# Fitting an antibody to an acidic helical surface

How can an antibody grip a surface where acidic side chains surround small hydrophobic patches? Covering those patches removes water, and any charges buried along the way need new partners. This site, on an antibiotic biosynthesis monooxygenase from an Acidimicrobiaceae bacterium, poses that problem to an antibody Fv.

Target: MQLIYFETVRDSHDNDDLHATAVADMRVLAEETDGFVQWRDRDEGLTYWGVVIFENEEAAVRWSTHPDHARIHNLAEGGLYASIRTIAFDSVRDKSYRDGA

Starting design: VH: QVQLVQSGAEVKKPGSSVKVSCKASGGTFNKHLDGWVRQAPGQGLEWVGSVIRAYGITNYARKFQGRVTITADKSSNIAYMELTSLRFEDTAVYYCARAYFVPIRESSRYRYRGMDVWGQGTTVTVSS VL: QSALTQPPSASGSPGQSVTISCTGTYNGVRFFRFASWYQQHAGKVPKLMIFEVSERPSGVPDRFSGSKSGNTASLTVSGLQAEDEADYYCSSILSLLSPIVFGGGTKLTVL

A model of the two together, with the target as the first chain:
């Protein structure tokens, strides 16, 4: 699996609605990409962060290189963010536990 | 109960420009997208472009890129579509239409209702 | 240029059901989450019949239903009536900041 961590920081609340729309559009694009696994995010006021998980690097690259990924990013970025950070991770172990029924 | 009223029919020469207006009345508080859709005689519906006036963000169909400008007046409920360098094949009925969207609370998602309000259409005829 | 493919025509007798398909992708991803269907009678403005795949606006009869499977959205008109004779267009967006796409339209004839 590949996990992409993303974080944005804004200087003010002036563009809250545009930011929310851009994030929602990015999430739709991810969810409609073959190999999508999960999206989790957190809104901490002017700091917004999250993770998106894909089955493999090919799926993650399909999302990150999609023309609409760049379009959404560029429409949202005109002075909107003080900083943007992304980090890609490959899974080393994948274990889960569920109580017996 | 939003109504969209468009400007009247236009007859234009090739190479000229046309600017169609779309005035909304009876509006609601919902977030919306104002779209422009045309229909040439005997043909289907074709998206030209749209604007989200709250953000000042426009989007244009590739075939119209460089010839179309879509704007919305900040102080009024009027949107405009201007198409330049008119060709005979630009002869069509041009509709404005409005789509509402609503963010889903505590989620990075939204509802999208499609274009549920349409103007009456503006016939643009390009002839020499 | 439509990226969405619809049959150019469909027909049925009164009381029957007719299904109109709409097939396509947008730059290699599925995009029918926001599929919509529009009805247009001759000389009239389009009317929204279905949004978000299967939701009906107020005033649209429940004999109009929508669904999707894979890269296909479908409109089903059950209990076909004479007034259902019209052109039907599918439409979708990937997302709010993305282009809006229309299908080529399907002429529905009631026999």
């Amino acid at each position: 699996m590949q996990l992409i961590y993303f974080e944005t920081v804004r200087d003010s609340h002036d563009n809250d609605d545009l930011h929310a729309t851009a994030v929602a559009d990015m999430r739709v694009l991810a969810e409609e990409t073959d190999g999508f696994v999960q999206w989790r995010d957190r809104d901490e006021g002017l700091t917004y962060w999250g993770v998106v998980i894909f089955e493999n690097e090919e799926a993650a690259v399909r999302w990150s290189t999609h023309p609409d990924h760049a379009r959404i990013h560029n429409l949202a970025e005109g002075g909107l963010y003080a900083s943007i950070r992304t980090i890609a991770f490959d899974s080393v172990r994948d274990k889960s536990y569920r109580d017996g029924a | 109960q939003v109504q969209l009223v468009q400007s009247g029919a236009e007859v234009k020469k090739p190479g000229s420009s046309v600017k169609v207006s779309c005035k909304a009345s009876g509006g609601t508080f919902n977030k919306h997208l104002d779209g422009w859709v045309r229909q040439a005689p005997g043909q289907g519906l074709e998206w030209v472009g749209s604007v989200i006036r709250a953000y000042g963000i426009t989007n244009y169909a590739r075939k119209f890129q460089g010839r179309v400008t879509i704007t919305a007046d900040k102080s009024s409920n009027i949107a405009y579509m201007e198409l330049t360098s008119l060709r005979f094949e630009d002869t069509a009925v041009y509709y404005c239409a409005r789509a509402y969207f609503v963010p889903i609370r505590e989620s990075s998602r939204y509802r999208y209702r499609g274009m549920d309000v349409w103007g009456q259409g503006t016939t643009v005829t390009v002839s020499s | 240029q439509s990226a969405l493919t619809q049959p150019p025509s469909a027909s049925g007798s009164p009381g029957q059901s007719v299904t109109i398909s709409c097939t396509g992708t947008y730059n290699g991803v599925r995009f029918f989450r926001f599929a919509s269907w529009y009805q247009q009678h001759a000389g009239k403005v389009p009317k929204l019949m279905i949004f978000e795949v299967s939701e009906r606006p107020s005033g649209v009869p429940d004999r109009f239903s929508g669904s999707k499977s894979g890269n296909t959205a479908s409109l089903t008109v059950s209990g076909l009536q004479a007034e259902d004779e019209a052109d039907y267009y599918c439409s979708s967006i990937l997302s709010l900041l993305s282009p809006i796409v229309f299908g080529g339209g399907t002429k529905l004839t009631v026999l």

Numbering runs sequentially along each chain, without a standard antibody scheme. All structures and outcomes here come from computer prediction, not from experiment. Each trial modifies the best design so far, initially the starting design, and is compared with it.

## Trial 1: light-chain R33P/L94I

With R33P/L94I, the binder is a comparable predicted hit. In CDR-L1, Arg33 forms salt bridges with target Glu31 and Glu32; proline gives these up but still touches target Val28. In CDR-L3, Ile94 keeps leucine's contact with target Leu29 but not Asp68. Light-chain Ser98 also loses its hydrogen bond to target Asp68. These polar interactions appear dispensable in this combination, but the pair is not kept.

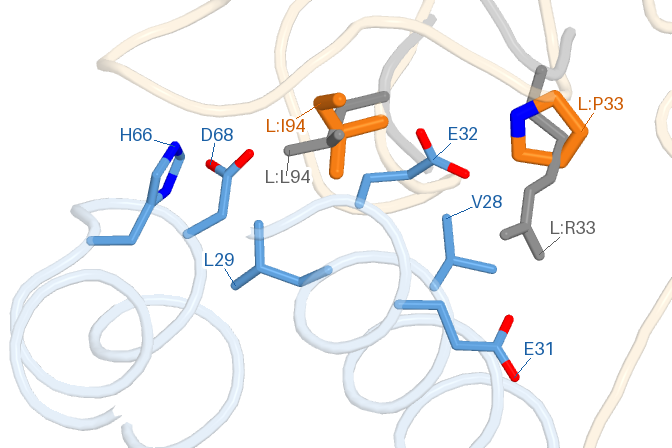
Light-chain R33P/L94I near target Val28, Leu29, Glu31, Glu32 and Asp68, with old side chains gray, new ones orange and target residues blue. These views use one predicted model apiece and draw its polar contacts as dashes; the text counts only contacts that most of the models share.

## Trial 2: light-chain V29N/R30G

Swapping in V29N/R30G is expected to weaken binding. In CDR-L1, Val29 rests against target His66, while Arg30 pairs with target Glu32 and Asp34 and hydrogen-bonds to the target backbone. The variant has no reliably modelled position. Lost hydrophobic contact, lost charge or glycine's flexibility could each contribute.

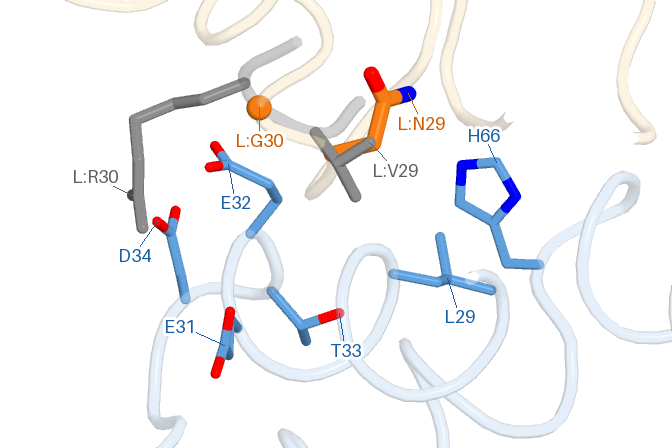
Light-chain V29N/R30G near target Glu32, Asp34 and His66.

## Trial 3: light-chain L97F

The model suggests that L97F lowers affinity. Leu97, in CDR-L3, touches target Thr21, Asp25 and Leu75, and its backbone hydrogen-bonds to Asp25. No dependable arrangement emerges with phenylalanine, whose rigid ring may not fit the space leucine occupies.

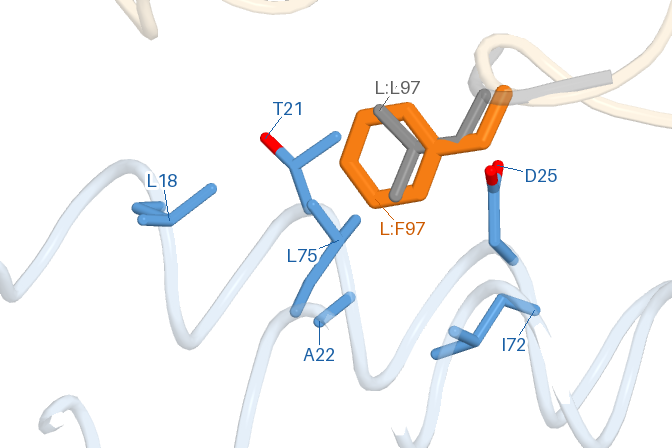
Light-chain L97F near target Thr21, Asp25 and Leu75.

## Trial 4: heavy-chain S108N and light-chain L97Y

The S108N/L97Y binder is a weaker predicted hit, and its placement is uncertain. Heavy-chain Ser108, in CDR-H3, hydrogen-bonds to target Arg27 and Asp41, which the longer asparagine might not manage. Tyrosine again puts a ring at light-chain 97, so the loss cannot be assigned to either substitution.

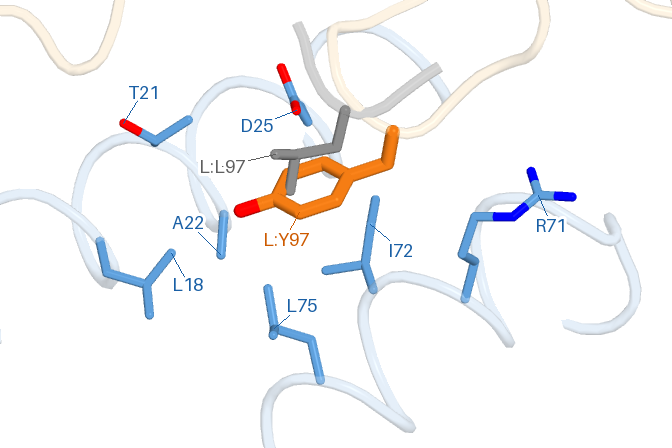
Light-chain L97Y near target Thr21, Asp25 and Leu75.

## Trial 5: light-chain L97P

Introducing L97P should, by prediction, make a weaker binder. Proline lacks the amide hydrogen that a backbone can donate to target Asp25, and it constrains the loop. Either could matter, though no trustworthy complex is available to show it.

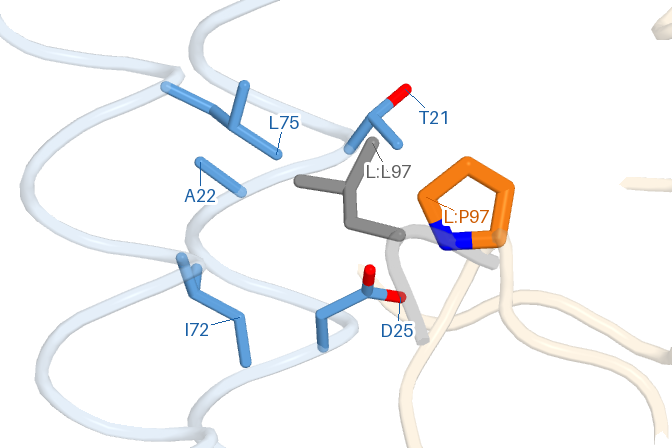
Light-chain L97P, laid onto the earlier design's pose, near target Thr21, Asp25 and Leu75.

## Trial 6: light-chain V29L/L94V

The model puts affinity lower with V29L/L94V and cannot settle on a binding position. The side chain facing target His66 grows, while the one facing target Leu29 and Asp68 shrinks. Both remain hydrophobic, so shape is the likelier problem, at either site or both.

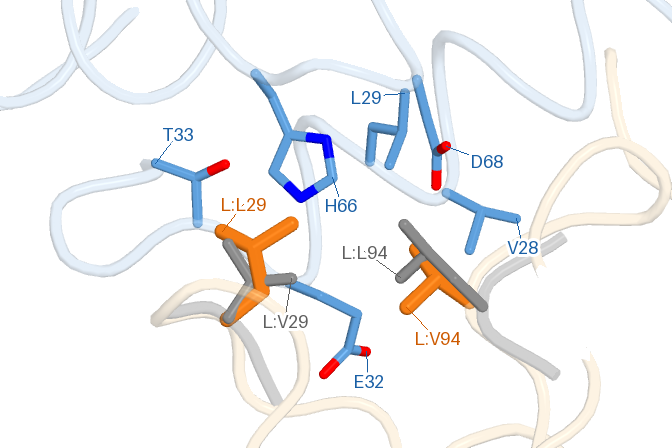
Light-chain V29L/L94V near target Leu29, His66 and Asp68.

## Trial 7: heavy-chain Y110D

Y110D gives a weaker predicted hit. Tyr110, in CDR-H3, lies against target Ala24 and Asp25 and hydrogen-bonds to the latter. Aspartate removes the ring and would bring a negative charge toward Asp25, which may explain why the variant finds no convincing fit.

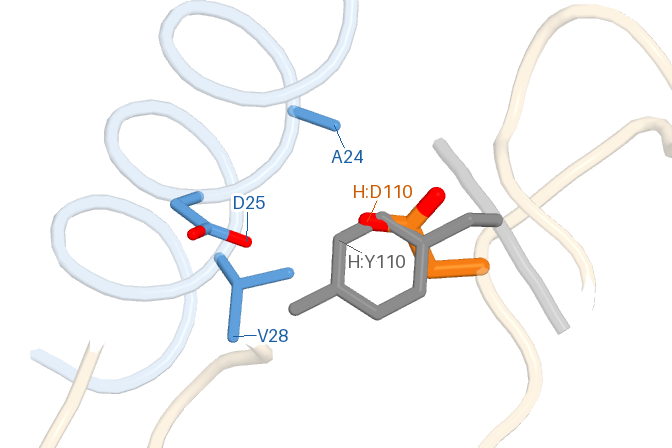
Heavy-chain Y110D near target Ala24, Asp25 and Val28.

## Trial 8: light-chain R33E/S98N

Swapping in R33E/S98N is predicted to weaken binding, leaving the complex ill-defined. Glu33 would face target Glu31 and Glu32, turning attraction into repulsion, a harsher change than the neutral proline of trial 1. Asparagine also enlarges CDR-L3's Ser98 beside target Asp68, so the cause remains ambiguous.

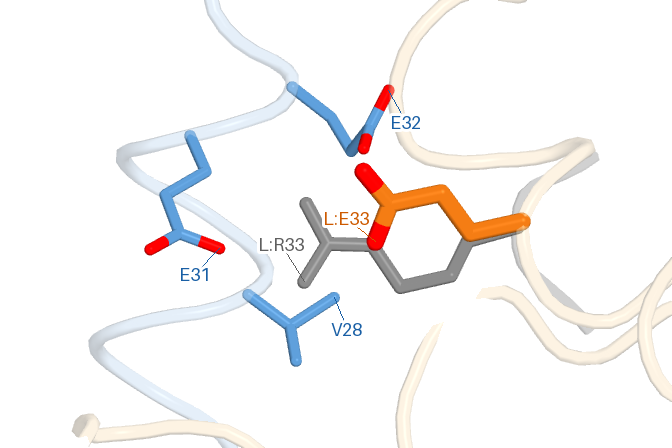
Light-chain R33E, laid onto the earlier design's pose, near target Val28, Glu31 and Glu32.

## Trial 9: light-chain L96D

The model suggests that L96D reduces affinity, and it offers no reliable placement. Leu96, in CDR-L3, touches target Thr21 and hydrogen-bonds through its backbone to Asp25. As in trial 7, the substitution plausibly trades a hydrophobic contact for repulsion near Asp25.

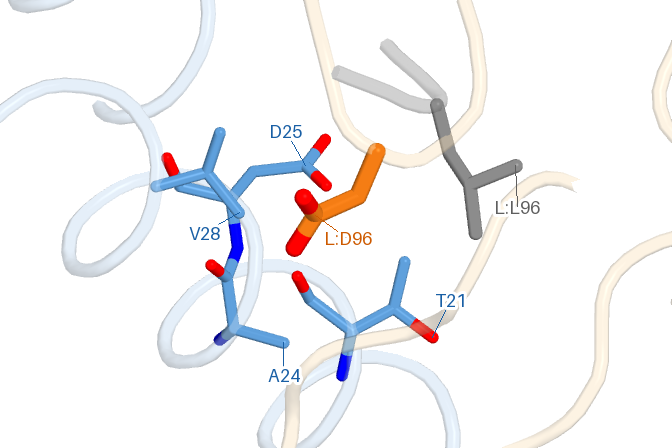
Light-chain L96D, laid onto the earlier design's pose, near target Thr21 and Asp25.

## Trial 10: light-chain P99W

With P99W, the binder is a weaker predicted hit. Pro99, in CDR-L3, sits against target Arg71. Tryptophan can stack with arginine, but this variant docks ambiguously, perhaps because it adds bulk and removes proline's restraint on the loop.

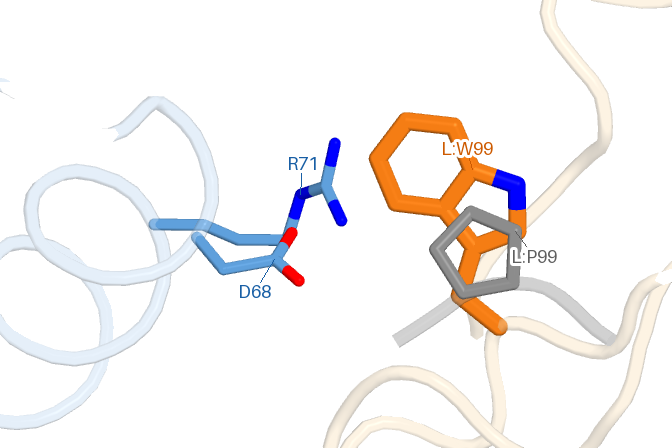
Light-chain P99W near target Asp68 and Arg71.

## Trial 11: light-chain S98K

Introducing S98K is expected to make a weaker binder, with no clear bound arrangement. Lysine could in principle replace serine's hydrogen bond to target Asp68 with a salt bridge. However, it is much longer, and target Arg71 is nearby, so crowding or repulsion may prevail.

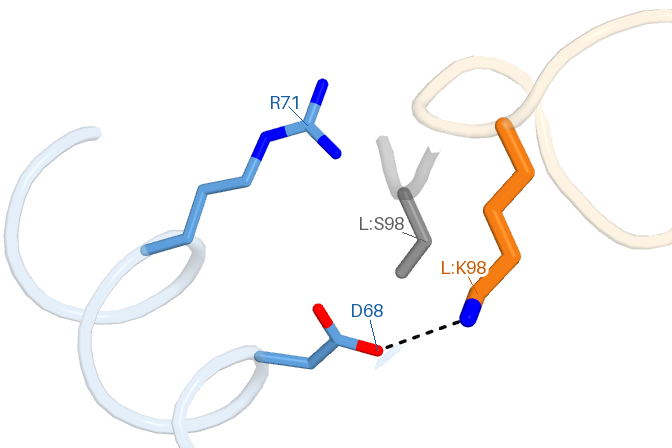
Light-chain S98K near target Asp68 and Arg71.

## Trial 12: light-chain L97I

Modelled affinity falls with L97I, and the binder's position is again unresolved. Isoleucine matches leucine's size but branches closer to the backbone. Together with the other replacements here, this suggests that the space beside target Thr21 and Asp25 selects for leucine's particular shape.

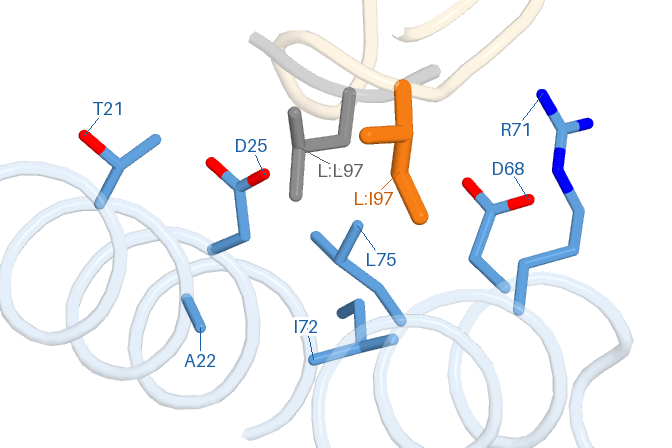
Light-chain L97I near target Thr21, Asp25 and Leu75.

## Trial 13: heavy-chain S107E

S107E gives a stronger predicted hit and is carried forward. Ser107, in CDR-H3, has no consistent target contact, whereas Glu107 hydrogen-bonds through its backbone to target Arg27. Heavy-chain Arg105 also gains a salt bridge with target Asp17. Neither interaction uses the glutamate side chain, so the benefit may come from repositioning the loop.

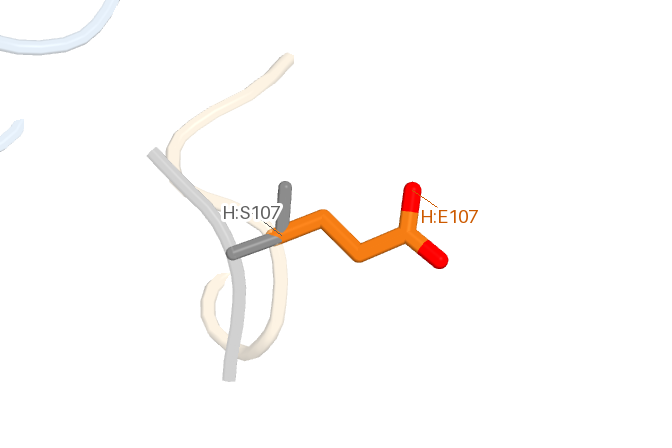
Heavy-chain S107E, with no target residue close enough to be drawn.

## Trial 14: heavy-chain P103L and light-chain Y26H

Swapping in P103L/Y26H is predicted to make a much stronger binder, and both substitutions are kept. In CDR-H3, Pro103 makes no lasting contact, but Leu103 reaches target Asp17 and Thr21. Heavy-chain Arg105 now touches target Asp16 and hydrogen-bonds to its backbone, and heavy-chain Lys31 settles against target Asp17.

In CDR-L1, His26 retains tyrosine's hydrogen bonds to target His66 and Asp68 but no longer presses against Asp68. The new contacts cluster around the heavy chain, suggesting a closer fit there, although neither substitution is tested alone.

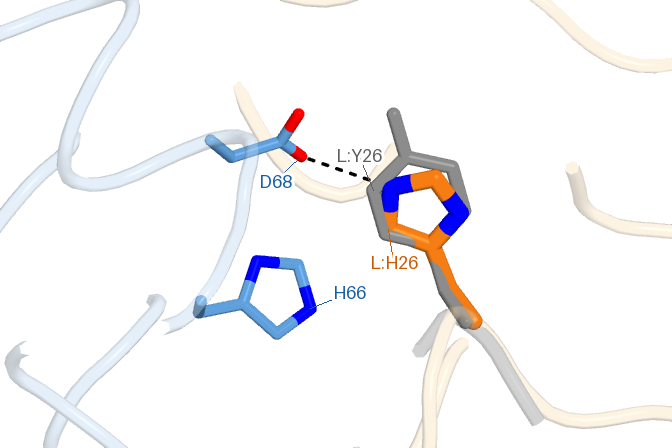
Light-chain Y26H near target His66 and Asp68.

## Trial 15: light-chain S95L

The model suggests that S95L raises affinity, so it joins the best design so far. Ser95, in CDR-L3, touches only target Asp25; leucine also reaches Val28, Leu29 and Asp68, probably filling out a hydrophobic patch. Heavy-chain Tyr110 gains contact with target Val28 too. CDR-L1 rearranges its contacts: His26 lets go of target His66 and Asp68, while Gly28 forms a backbone hydrogen bond with target Asp34 and Val29 meets target Arg62.

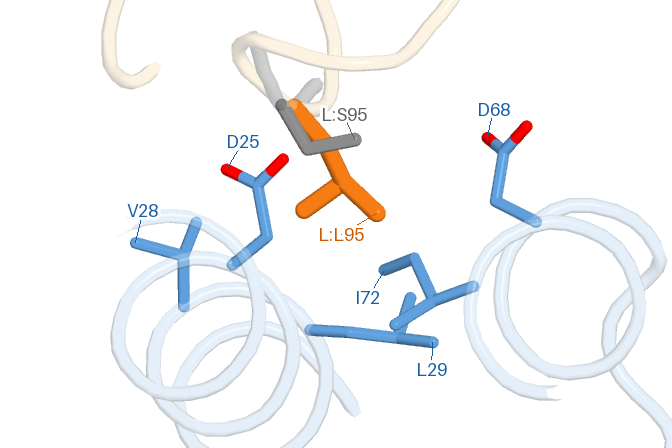
Light-chain S95L near target Asp25, Val28, Leu29 and Asp68.

## Trial 16: light-chain R33V/L96F

The R33V/L96F binder is a far weaker predicted hit. Val33 still touches target Val28 and Glu32 but loses arginine's salt bridges, while Phe96 preserves leucine's contacts with target Thr21 and Asp25. Hydrogen bonds also disappear between heavy-chain Asn59 and target Arg71, and between light-chain Arg30 and the backbone of target Glu31. Trial 1 loses the same salt bridges without evident cost, so they alone may not explain the drop, and phenylalanine's bulk could contribute.

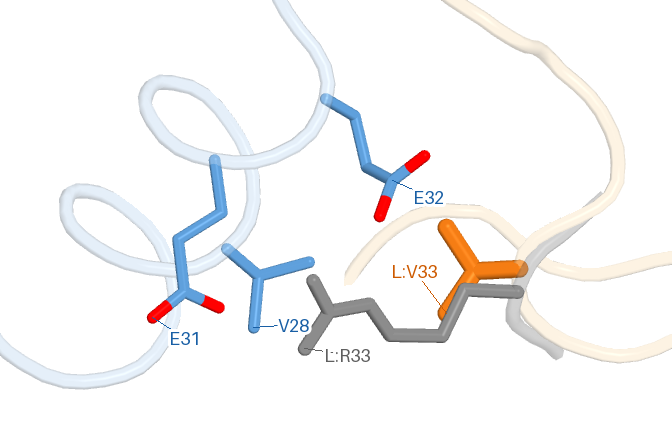
Light-chain R33V near target Val28, Glu31 and Glu32.

## Trial 17: light-chain R30N

Introducing R30N is expected to leave binding about as strong, and it is not adopted. Asparagine gives up the salt bridges with target Glu32 and Asp34 and the hydrogen bond to Glu31's backbone. It still lies against Glu32 and keeps their backbone-to-backbone hydrogen bond, which suggests that loop placement matters more here than charge.

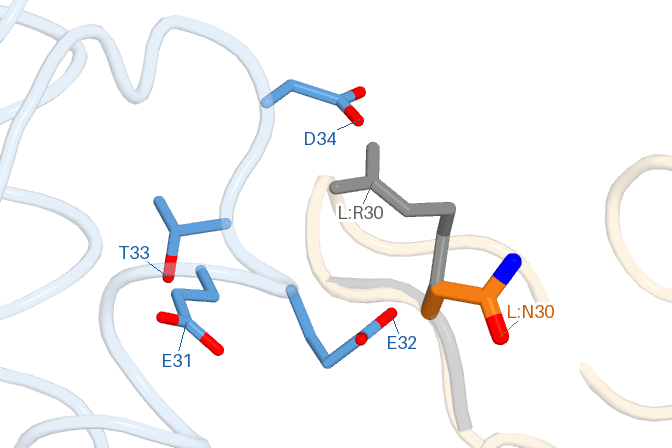
Light-chain R30N near target Glu31, Glu32 and Asp34.

## The resulting design

The best design overall comes from trial 15 and carries heavy-chain P103L/S107E and light-chain Y26H/S95L. It is predicted to bind far better than the starting design, with a confidently modelled interface.

Final design: VH: QVQLVQSGAEVKKPGSSVKVSCKASGGTFNKHLDGWVRQAPGQGLEWVGSVIRAYGITNYARKFQGRVTITADKSSNIAYMELTSLRFEDTAVYYCARAYFVLIREESRYRYRGMDVWGQGTTVTVSS VL: QSALTQPPSASGSPGQSVTISCTGTHNGVRFFRFASWYQQHAGKVPKLMIFEVSERPSGVPDRFSGSKSGNTASLTVSGLQAEDEADYYCSSILLLLSPIVFGGGTKLTVL

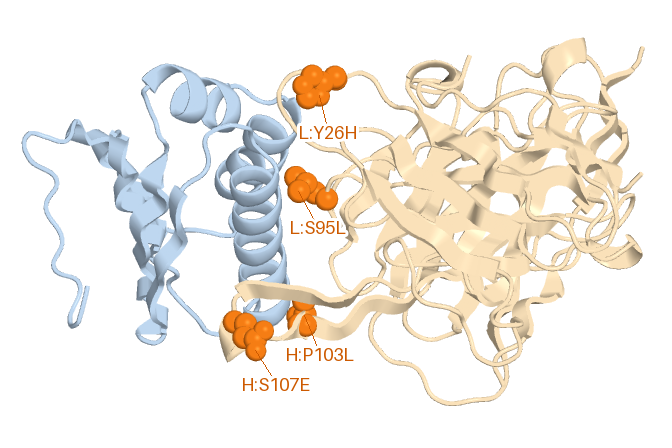
The final complex, with the target pale blue, the binder pale orange and side chains that differ from the start as orange spheres.

## What this target wants from a binder

The predictions favor well-fitted hydrophobic side chains along the target helix bearing Thr21, Asp25, Val28 and Leu29. Light-chain Leu95, Leu96 and Leu97 cover this stretch, the latter two hydrogen-bonding to Asp25 through their backbones. Heavy-chain Tyr110 adds a ring and a hydrogen bond, and heavy-chain Tyr55 and Leu103 extend the coverage toward target Asp17.

Around this core, the favored design places heavy-chain Lys31 and Arg105 by target Asp17, and heavy-chain Arg109 and light-chain Arg33 by target Glu31. Heavy-chain Glu107 appears to help indirectly, while light-chain 30 accepts neutral asparagine in place of arginine.

The predictions argue against acidic side chains facing target Asp25 and, less certainly, Glu31 and Glu32. They also disfavor lysine at light-chain 98, tryptophan at light-chain 99 and every tested replacement for light-chain Leu97, even isoleucine.